The target was a bacterial DUF4258 domain-containing protein: MKVTRYFEATRQRPDRSAIQDEWIQRVVRHPTAEVVQSDGRIRRWAPIVEAEGRYLRVVLLDDGETVHNAFFDRGFTP

The starting antibody Fv, numbered sequentially along each chain, was: VH: QITLKESGPTLVKPTQTLTLTCTVSGFSLTRAHVHWIRQPPGKALEWLGVIYYNGDKDYNAAFMSRLTITKDNSKNQVVLTMNNMDPVDTATYYCARLSFNSPNGVYWGQGTLVTVSS VL: DIQMTQSPSSLSASVGDRVTITCKASQDVDDDLAWYQQKPGKAPKLLIYDASTRATGVPDRFSGSGYGTDFTFTISSLQPEDIATYFCQQYLGDAYTFGQGTKLEIK

Computed backbone of the complex, before any changes:
Amino acid sequence: MKVTRYFEATRQRPDRSAIQDEWIQRVVRHPTAEVVQSDGRIRRWAPIVEAEGRYLRVVLLDDGETVHNAFFDRGFTP
Amino acid sequence: QITLKESGPTLVKPTQTLTLTCTVSGFSLTRAHVHWIRQPPGKALEWLGVIYYNGDKDYNAAFMSRLTITKDNSKNQVVLTMNNMDPVDTATYYCARLSFNSPNGVYWGQGTLVTVSS
Amino acid sequence: DIQMTQSPSSLSASVGDRVTITCKASQDVDDDLAWYQQKPGKAPKLLIYDASTRATGVPDRFSGSGYGTDFTFTISSLQPEDIATYFCQQYLGDAYTFGQGTKLEIK
């Protein structure tokens, strides 16, 4: 899994340290929603059954594969 | 057309309980979160809390001891209850749909001024 | 809670000027940051969301940039109708928080 330095630094936060790489890759491969930003970055969402169905947001760089951010998005509207 | 409209008393005495109703139209409360925000005259906006599409809630810690948000999905109503009002709680109260993950997902009510005075 | 520190608190500029307003978050908010315009007696109007994306119908002279903690809002060529108070808002944290606002006047 390709990641940015920002992602490496932020995954140490208490609210993010429990997020499994497997879940991130699942969201990347099988999103239920996606938004492409004007700068080319990509946001993908999917519910994570192991986390009580909470929606995980994954932010990818414009290459479609480098993970920049991942966190549970309580503001997401399915 | 998506709309939100706040209704309730415009004058409340200190120590009384404020109840405001947000009536929504053009969307379902089972598919959106609704937020309550207030603005004291001439001051910054303050986020009070949210009720999520599934009925879960989050409150601003500064208000959580006296704040309750409920909804009735079938009536398209979201209700804010705030106990023990004080003159510093004088503000314009807004309900809002703040869906930043959608095009055109942000809608504010017009607001209602609530004055807390003897 | 994530504190939003906005500056300046007020500014006065001429029509055609470039205006810049900044917000600093006390914690990283990713790009979950909005800019609003508010005129007296009205609800806030969303101008920019996700730090840099203009809301529908917002003129091109309004722009935003930033990621993490430091954010900038710019009006490239100030117009008379831009007299208002401008706020930032973060929506990453458990509680949403707003900047104190910048009152913009035309001289």
């Amino acid at each position: 899994m390709k990641v940015t330095r920002y992602f490496e630094a932020t995954r140490q936060r208490p609210d993010r340290s429990a997020i499994q790489d497997e879940w991130i890759q699942r969201v990347v491969r099988h999103p239920t929603a996606e938004v492409v930003q004007s700068d080319g970055r990509i946001r993908r969402w999917a519910p994570i059954v192991e986390a009580e169905g909470r929606y995980l947001r994954v932010v990818l760089l414009d290459d479609g594969e480098t993970v920049h951010n991942a966190f549970f998005d309580r503001g997401f509207t399915p | 057309q998506i709309t939100l409209k706040e209704s309730g008393p415009t004058l409340v005495k200190p120590t009384q309980t404020l109840t405001l109703t947000c009536t929504v139209s053009g969307f379902s409360l089972t598919r959106a979160h609704v937020h309550w925000i207030r603005q004291p005259p001439g001051k910054a906006l303050e986020w009070l809390g949210v009720i999520y599409y599934n009925g879960d809630k989050d409150y601003n810690a500064a208000f959580m001891s006296r704040l309750t948000i409920t909804k009735d999905n079938s009536k398209n109503q979201v209700v804010l209850t705030m106990n023990n009002m004080d003159p510093v709680d004088t503000a314009t109260y807004y309900c809002a749909r703040l869906s930043f993950n959608s095009p055109n997902g942000v809608y504010w009510g017009q607001g209602t001024l609530v004055t807390v005075s003897s | 809670d994530i504190q939003m520190t906005q500056s300046p608190s007020s500014l006065s500029a001429s029509v055609g000027d470039r205006v810049t307003i900044t917000c600093k978050a006390s914690q990283d908010v990713d790009d979950d940051l909005a800019w609003y315009q508010q005129k007296p007696g009205k609800a806030p109007k969303l101008l920019i969301y996700d730090a840099s994306t203009r809301a529908t119908g917002v003129p091109d002279r309004f722009s935003g940039s930033g990621y993490g903690t430091d954010f900038t809002f710019t009006i490239s060529s100030l117009q008379p109708e831009d007299i208002a108070t401008y706020f930032c808002q973060q929506y990453l944290g458990d509680a949403y928080t707003f900047g104190q606002g910048t009152k913009l006047e035309i001289k």

All structures and binding effects described here were predicted by computation rather than measured.

Round 1 paired light-chain D30V with D32E, and the variant was dropped, predicted to bind far worse than the start. In CDR-L1, Asp30 had hydrogen-bonded to target Asn69, and Asp32 had formed a salt bridge with target Arg57. Valine removes a charge, while glutamate moves one outward. The variant could not be placed reliably on the target, and neither mutation could be blamed alone.

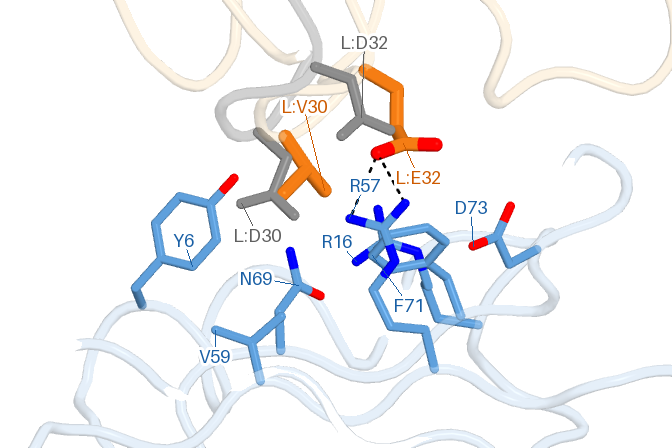
Light-chain D30V and D32E near target Arg57 and Asn69, with old side chains in gray, new ones in orange and target residues in blue. Only one of the repeated predictions is pictured each time, with dashes for its possible hydrogen bonds; the discussion ignores those that don't recur across predictions.

Round 2 combined light-chain D32E with L92G, and the predicted call was far worse than the start. Leu92, in CDR-L3, had rested against target Phe71, and glycine has no side chain to cover that ring. The modelled complex was again too uncertain to reveal new contacts.

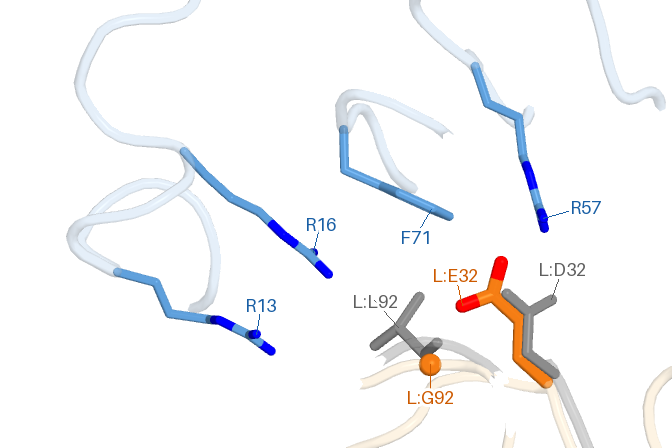
Light-chain D32E and L92G, overlaid on the earlier pose, near target Arg57 and Phe71.

Round 3 tried heavy-chain S102Y, which greatly improved predicted affinity and became the current lead. Ser102, in CDR-H3, had made no lasting contact. Tyrosine lay against target Thr77 and hydrogen-bonded to the backbone of Thr77 and Pro78, so its longer reach probably helped it engage the target's tail.

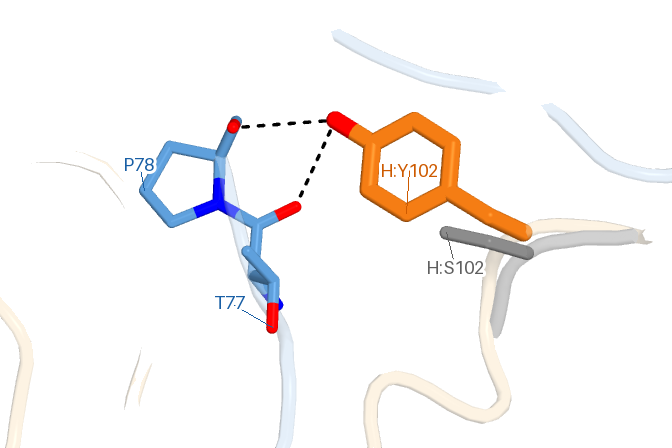
Heavy-chain S102Y beside target Thr77 and Pro78.

Round 4's heavy-chain Y102T variant was dropped, predicted to bind worse than the current lead. Threonine kept none of tyrosine's contacts with the tail, and neighboring heavy-chain Asn101 came away from target Trp45. Like serine, threonine may have been too short in this version of the loop.

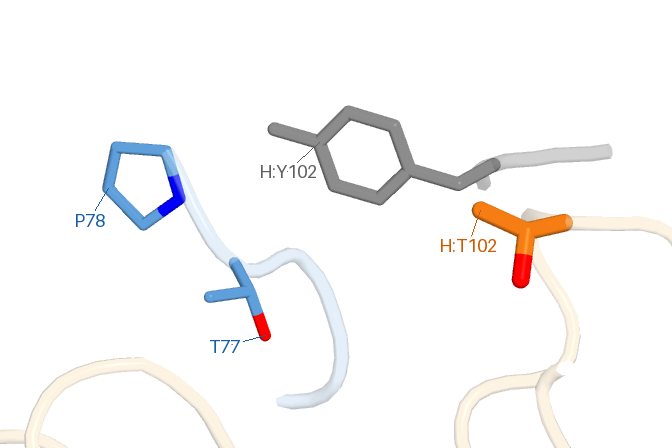
Heavy-chain Y102T beside target Thr77 and Pro78.

For light-chain D32Q in round 5, the computed call was far worse. In the current lead, Asp32 formed salt bridges with target Arg43 and Arg57, whereas neutral glutamine simply leaned on target Phe71. Light-chain Asp31 picked up a bridge to Arg57, but that apparently did not make up for the missing charge.

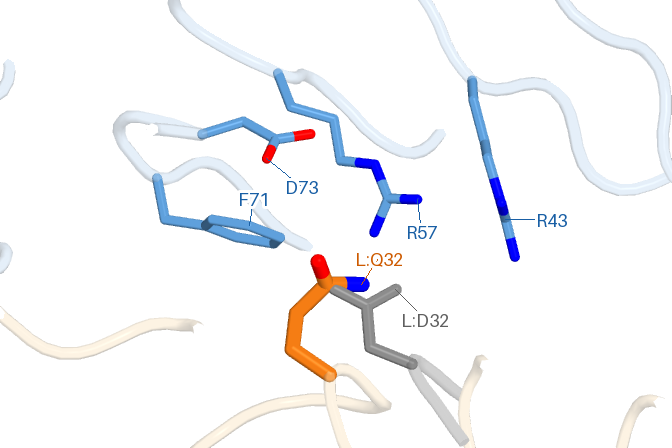
Light-chain D32Q among target Arg43, Arg57 and Phe71.

Round 6 brought heavy-chain N54D, which improved predicted affinity and was carried forward. Asn54, in CDR-H2, had no stable partner on the target, but aspartate formed a salt bridge with target Arg74. The two side chains are nearly the same size, making charge the likely source of the gain.

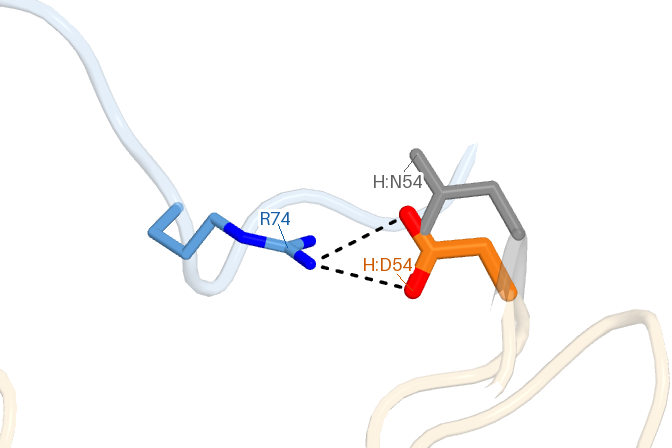
Heavy-chain N54D beside target Arg74.

Round 7's variant, heavy-chain S99P with F100G, was a keeper, predicted to bind better, and became the current lead. Ser99 had only grazed target Thr77, and neither Phe100 nor the new residues held a steady contact. Proline restricts a backbone and glycine frees it, so the pair may have reshaped CDR-H3, though their effects could not be separated. Elsewhere, heavy-chain His33 rearranged its hydrogen bonds and light-chain Gln27 gained one to target Arg13.

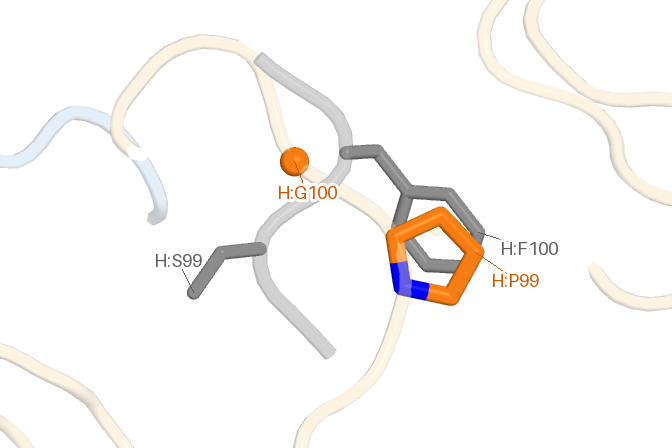
Heavy-chain S99P and F100G, with the old binder overlaid on the new pose and no target residue near enough to draw.

Round 8 tested light-chain D50Y, and the predicted call was far worse. Asp50, in CDR-L2, had formed a salt bridge with target Arg43. Tyrosine still lay against that arginine, but an uncharged ring seemed a poor substitute for an opposite charge.

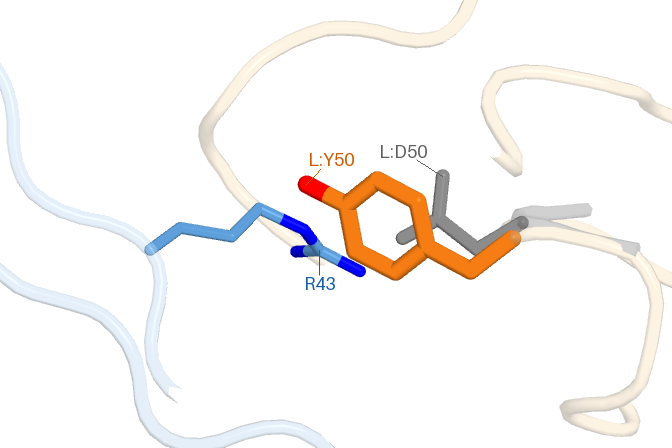
Light-chain D50Y beside target Arg43.

Round 9 applied light-chain D32Q to the updated lead, where it weakened predicted affinity. This time glutamine hydrogen-bonded to target Arg57, in place of aspartate's salt bridges to Arg43 and Arg57. Light-chain Asp30 and Asp31 also lost salt bridges, suggesting that these acidic neighbors worked as a network.

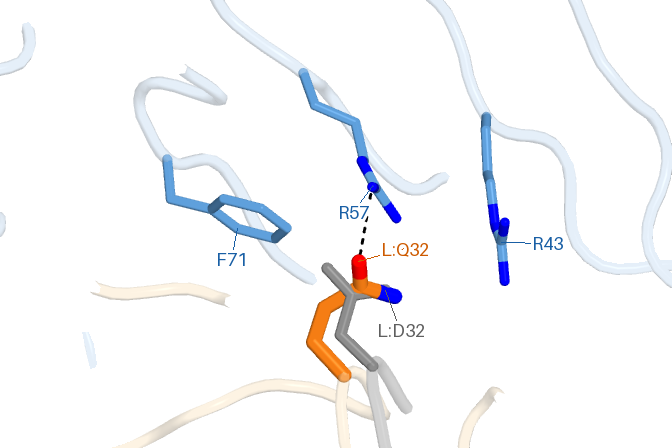
Light-chain D32Q with target Arg43, Arg57 and Phe71.

Round 10's variant, heavy-chain Y52R with light-chain D30V, was dropped, expected to bind far worse. Tyr52, in CDR-H2, had rested against target Arg74, and arginine kept that contact while bringing like charges together. Val30 retained aspartate's contact with target Phe71 but lost the salt bridge to Arg57 and the hydrogen bond to Asn69. Either change, or both, could have been responsible.

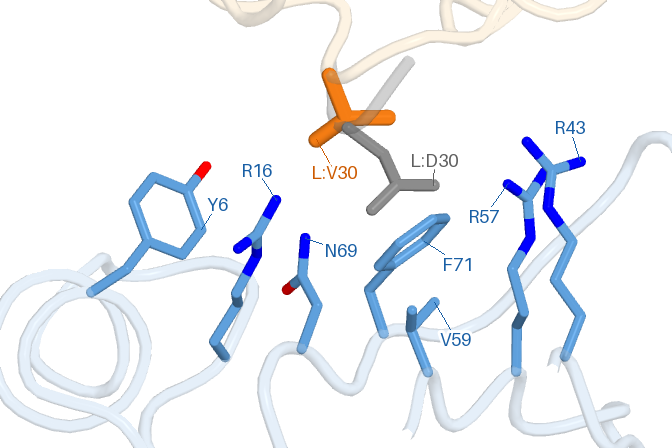
Light-chain D30V near target Arg57, Asn69 and Phe71.

For heavy-chain Y102R in round 11, the predicted call was no real difference, so the current lead stayed. Arginine only brushed target Thr77. By now Tyr102 lay against Thr77 without its earlier backbone hydrogen bonds, so there was perhaps little left to lose.

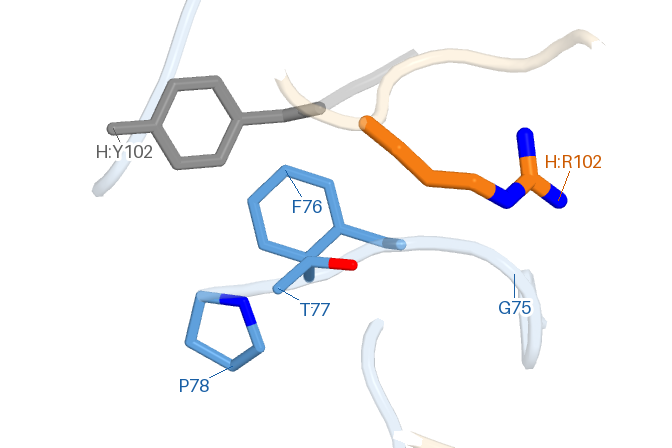
Heavy-chain Y102R beside the target stretch from Gly75 to Pro78.

Round 12 joined heavy-chain D54Q with light-chain L92M, which together sharply weakened predicted affinity. Gln54 gave up the salt bridge to target Arg74, although heavy-chain Asp58 gained one. Met92 still contacted target Phe71, as leucine had. The lost charge was a plausible cause given round 6, but a poorer fit by methionine could not be excluded.

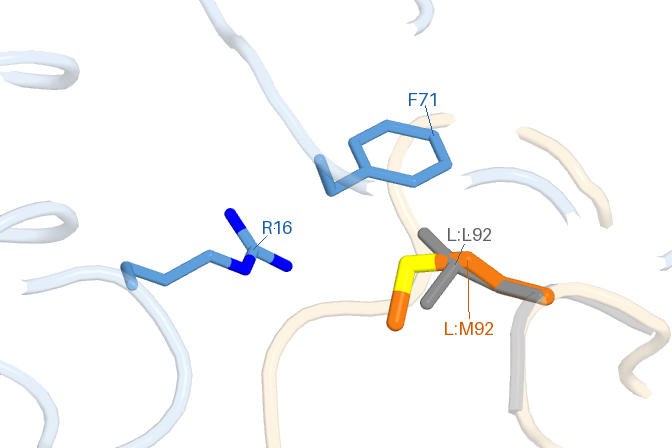
Light-chain L92M near target Arg16 and Phe71.

Round 13's heavy-chain Y102T variant showed essentially no predicted gain or loss, and was not adopted. Threonine again lost tyrosine's contact with target Thr77. The same mutation had been costly in round 4, so the intervening changes, possibly those within CDR-H3, seemed to have made this position less important.

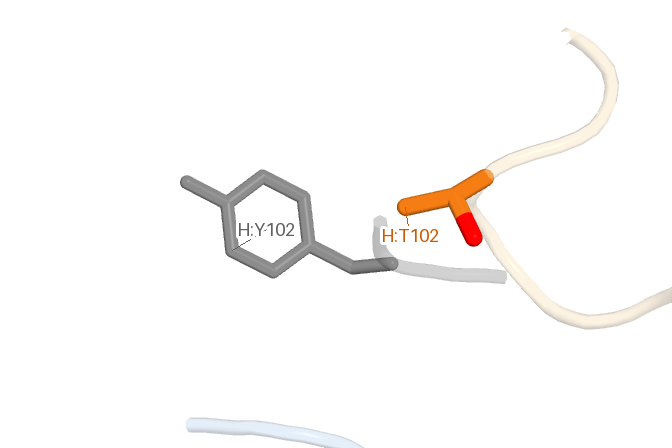
Heavy-chain Y102T, with the old binder overlaid on the new pose and no target residue within drawing range.

Round 14 tried heavy-chain Y102S, and the computed call was about even, leaving the current lead in place. Serine only skimmed target Thr77, where tyrosine had sat snugly. Undoing round 3's mutation thus did not undo its large predicted gain, a reminder that a residue's value can depend on its surroundings.

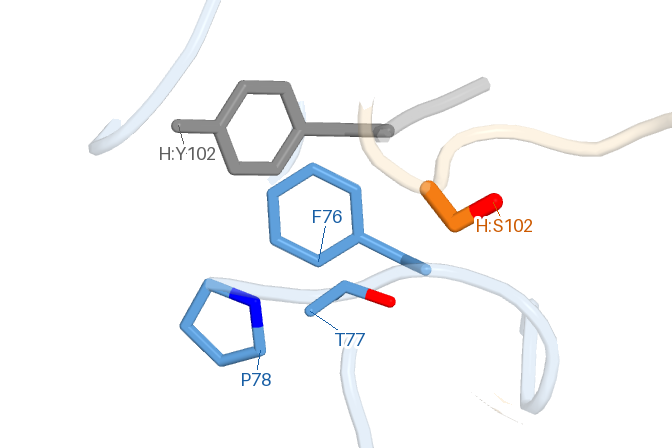
Heavy-chain Y102S near target Phe76, Thr77 and Pro78.

Round 15 introduced light-chain L92E, which greatly weakened predicted affinity. Glutamate kept leucine's contact with target Phe71 and even added a salt bridge to target Arg16, so the contacts alone did not explain the result. One possibility is that stripping water from a charge beside an aromatic ring cost more than the bridge returned.

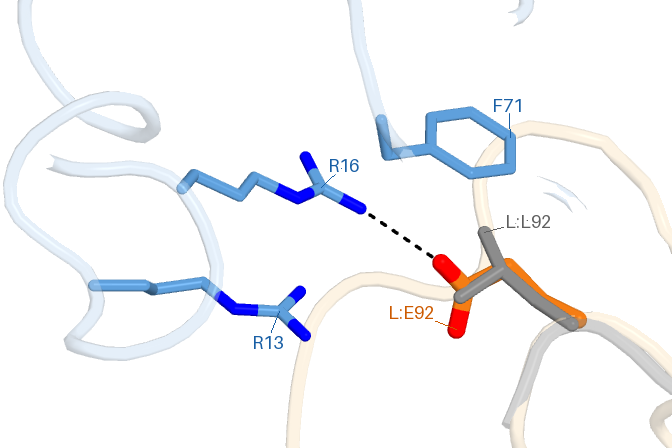
Light-chain L92E among target Arg13, Arg16 and Phe71.

Round 16's heavy-chain Y102A variant brought no clear gain or loss in predicted binding, and the current lead stood. Alanine gave up the contact with target Thr77, further evidence that this contact had become dispensable.

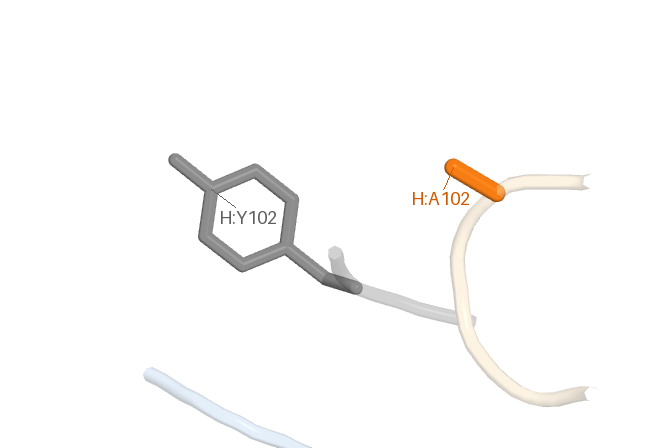
Heavy-chain Y102A, with the old binder overlaid on the new pose and no target residue close enough to show.

The best design overall came from round 7, carrying heavy-chain N54D, S99P, F100G and S102Y with an unchanged light chain. It was predicted to bind far better than the start, through a confidently modelled interface.

Its sequence was: VH: QITLKESGPTLVKPTQTLTLTCTVSGFSLTRAHVHWIRQPPGKALEWLGVIYYDGDKDYNAAFMSRLTITKDNSKNQVVLTMNNMDPVDTATYYCARLPGNYPNGVYWGQGTLVTVSS VL: DIQMTQSPSSLSASVGDRVTITCKASQDVDDDLAWYQQKPGKAPKLLIYDASTRATGVPDRFSGSGYGTDFTFTISSLQPEDIATYFCQQYLGDAYTFGQGTKLEIK

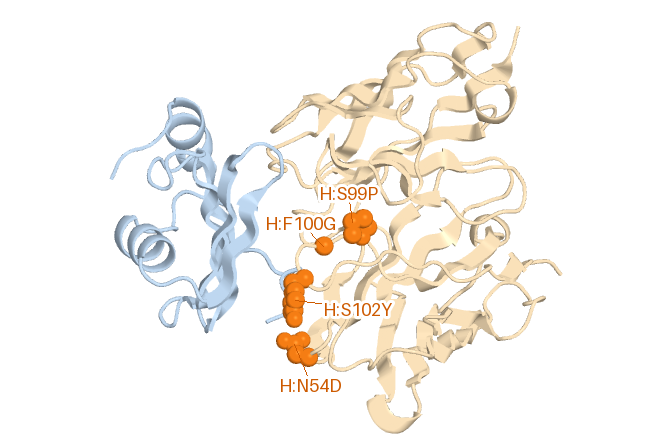
The whole final complex, with the target in pale blue, the binder in pale orange and side chains that differ from the start as orange spheres.

Above all, the predictions favored aspartates facing this target's arginines. Light-chain Asp32 and Asp50 had the clearest support, as part of a cluster with Asp30 and Asp31 that met target Arg41, Arg43 and Arg57. Heavy-chain Asp54 likewise paired with target Arg74. Light-chain Asp28 and heavy-chain Asp56 also formed salt bridges, though neither was varied.

Beside target Phe71, the predictions favored hydrophobic leucine at light-chain position 92. Heavy-chain Tyr52 and Tyr53 and light-chain Tyr67 supplied aromatic packing, and heavy-chain His33 and Asn101 added hydrogen bonds, but none was tested alone. In CDR-H3, Pro99 and Gly100 were favored as a pair. With those and Asp54 present, heavy-chain position 102 accepted large and small side chains alike.

The changes to avoid, by these predictions, were neutralizing the aspartates that face target Arg43 and Arg57, placing an acid at light-chain position 92 and, less certainly, bringing a positive charge up against target Arg74.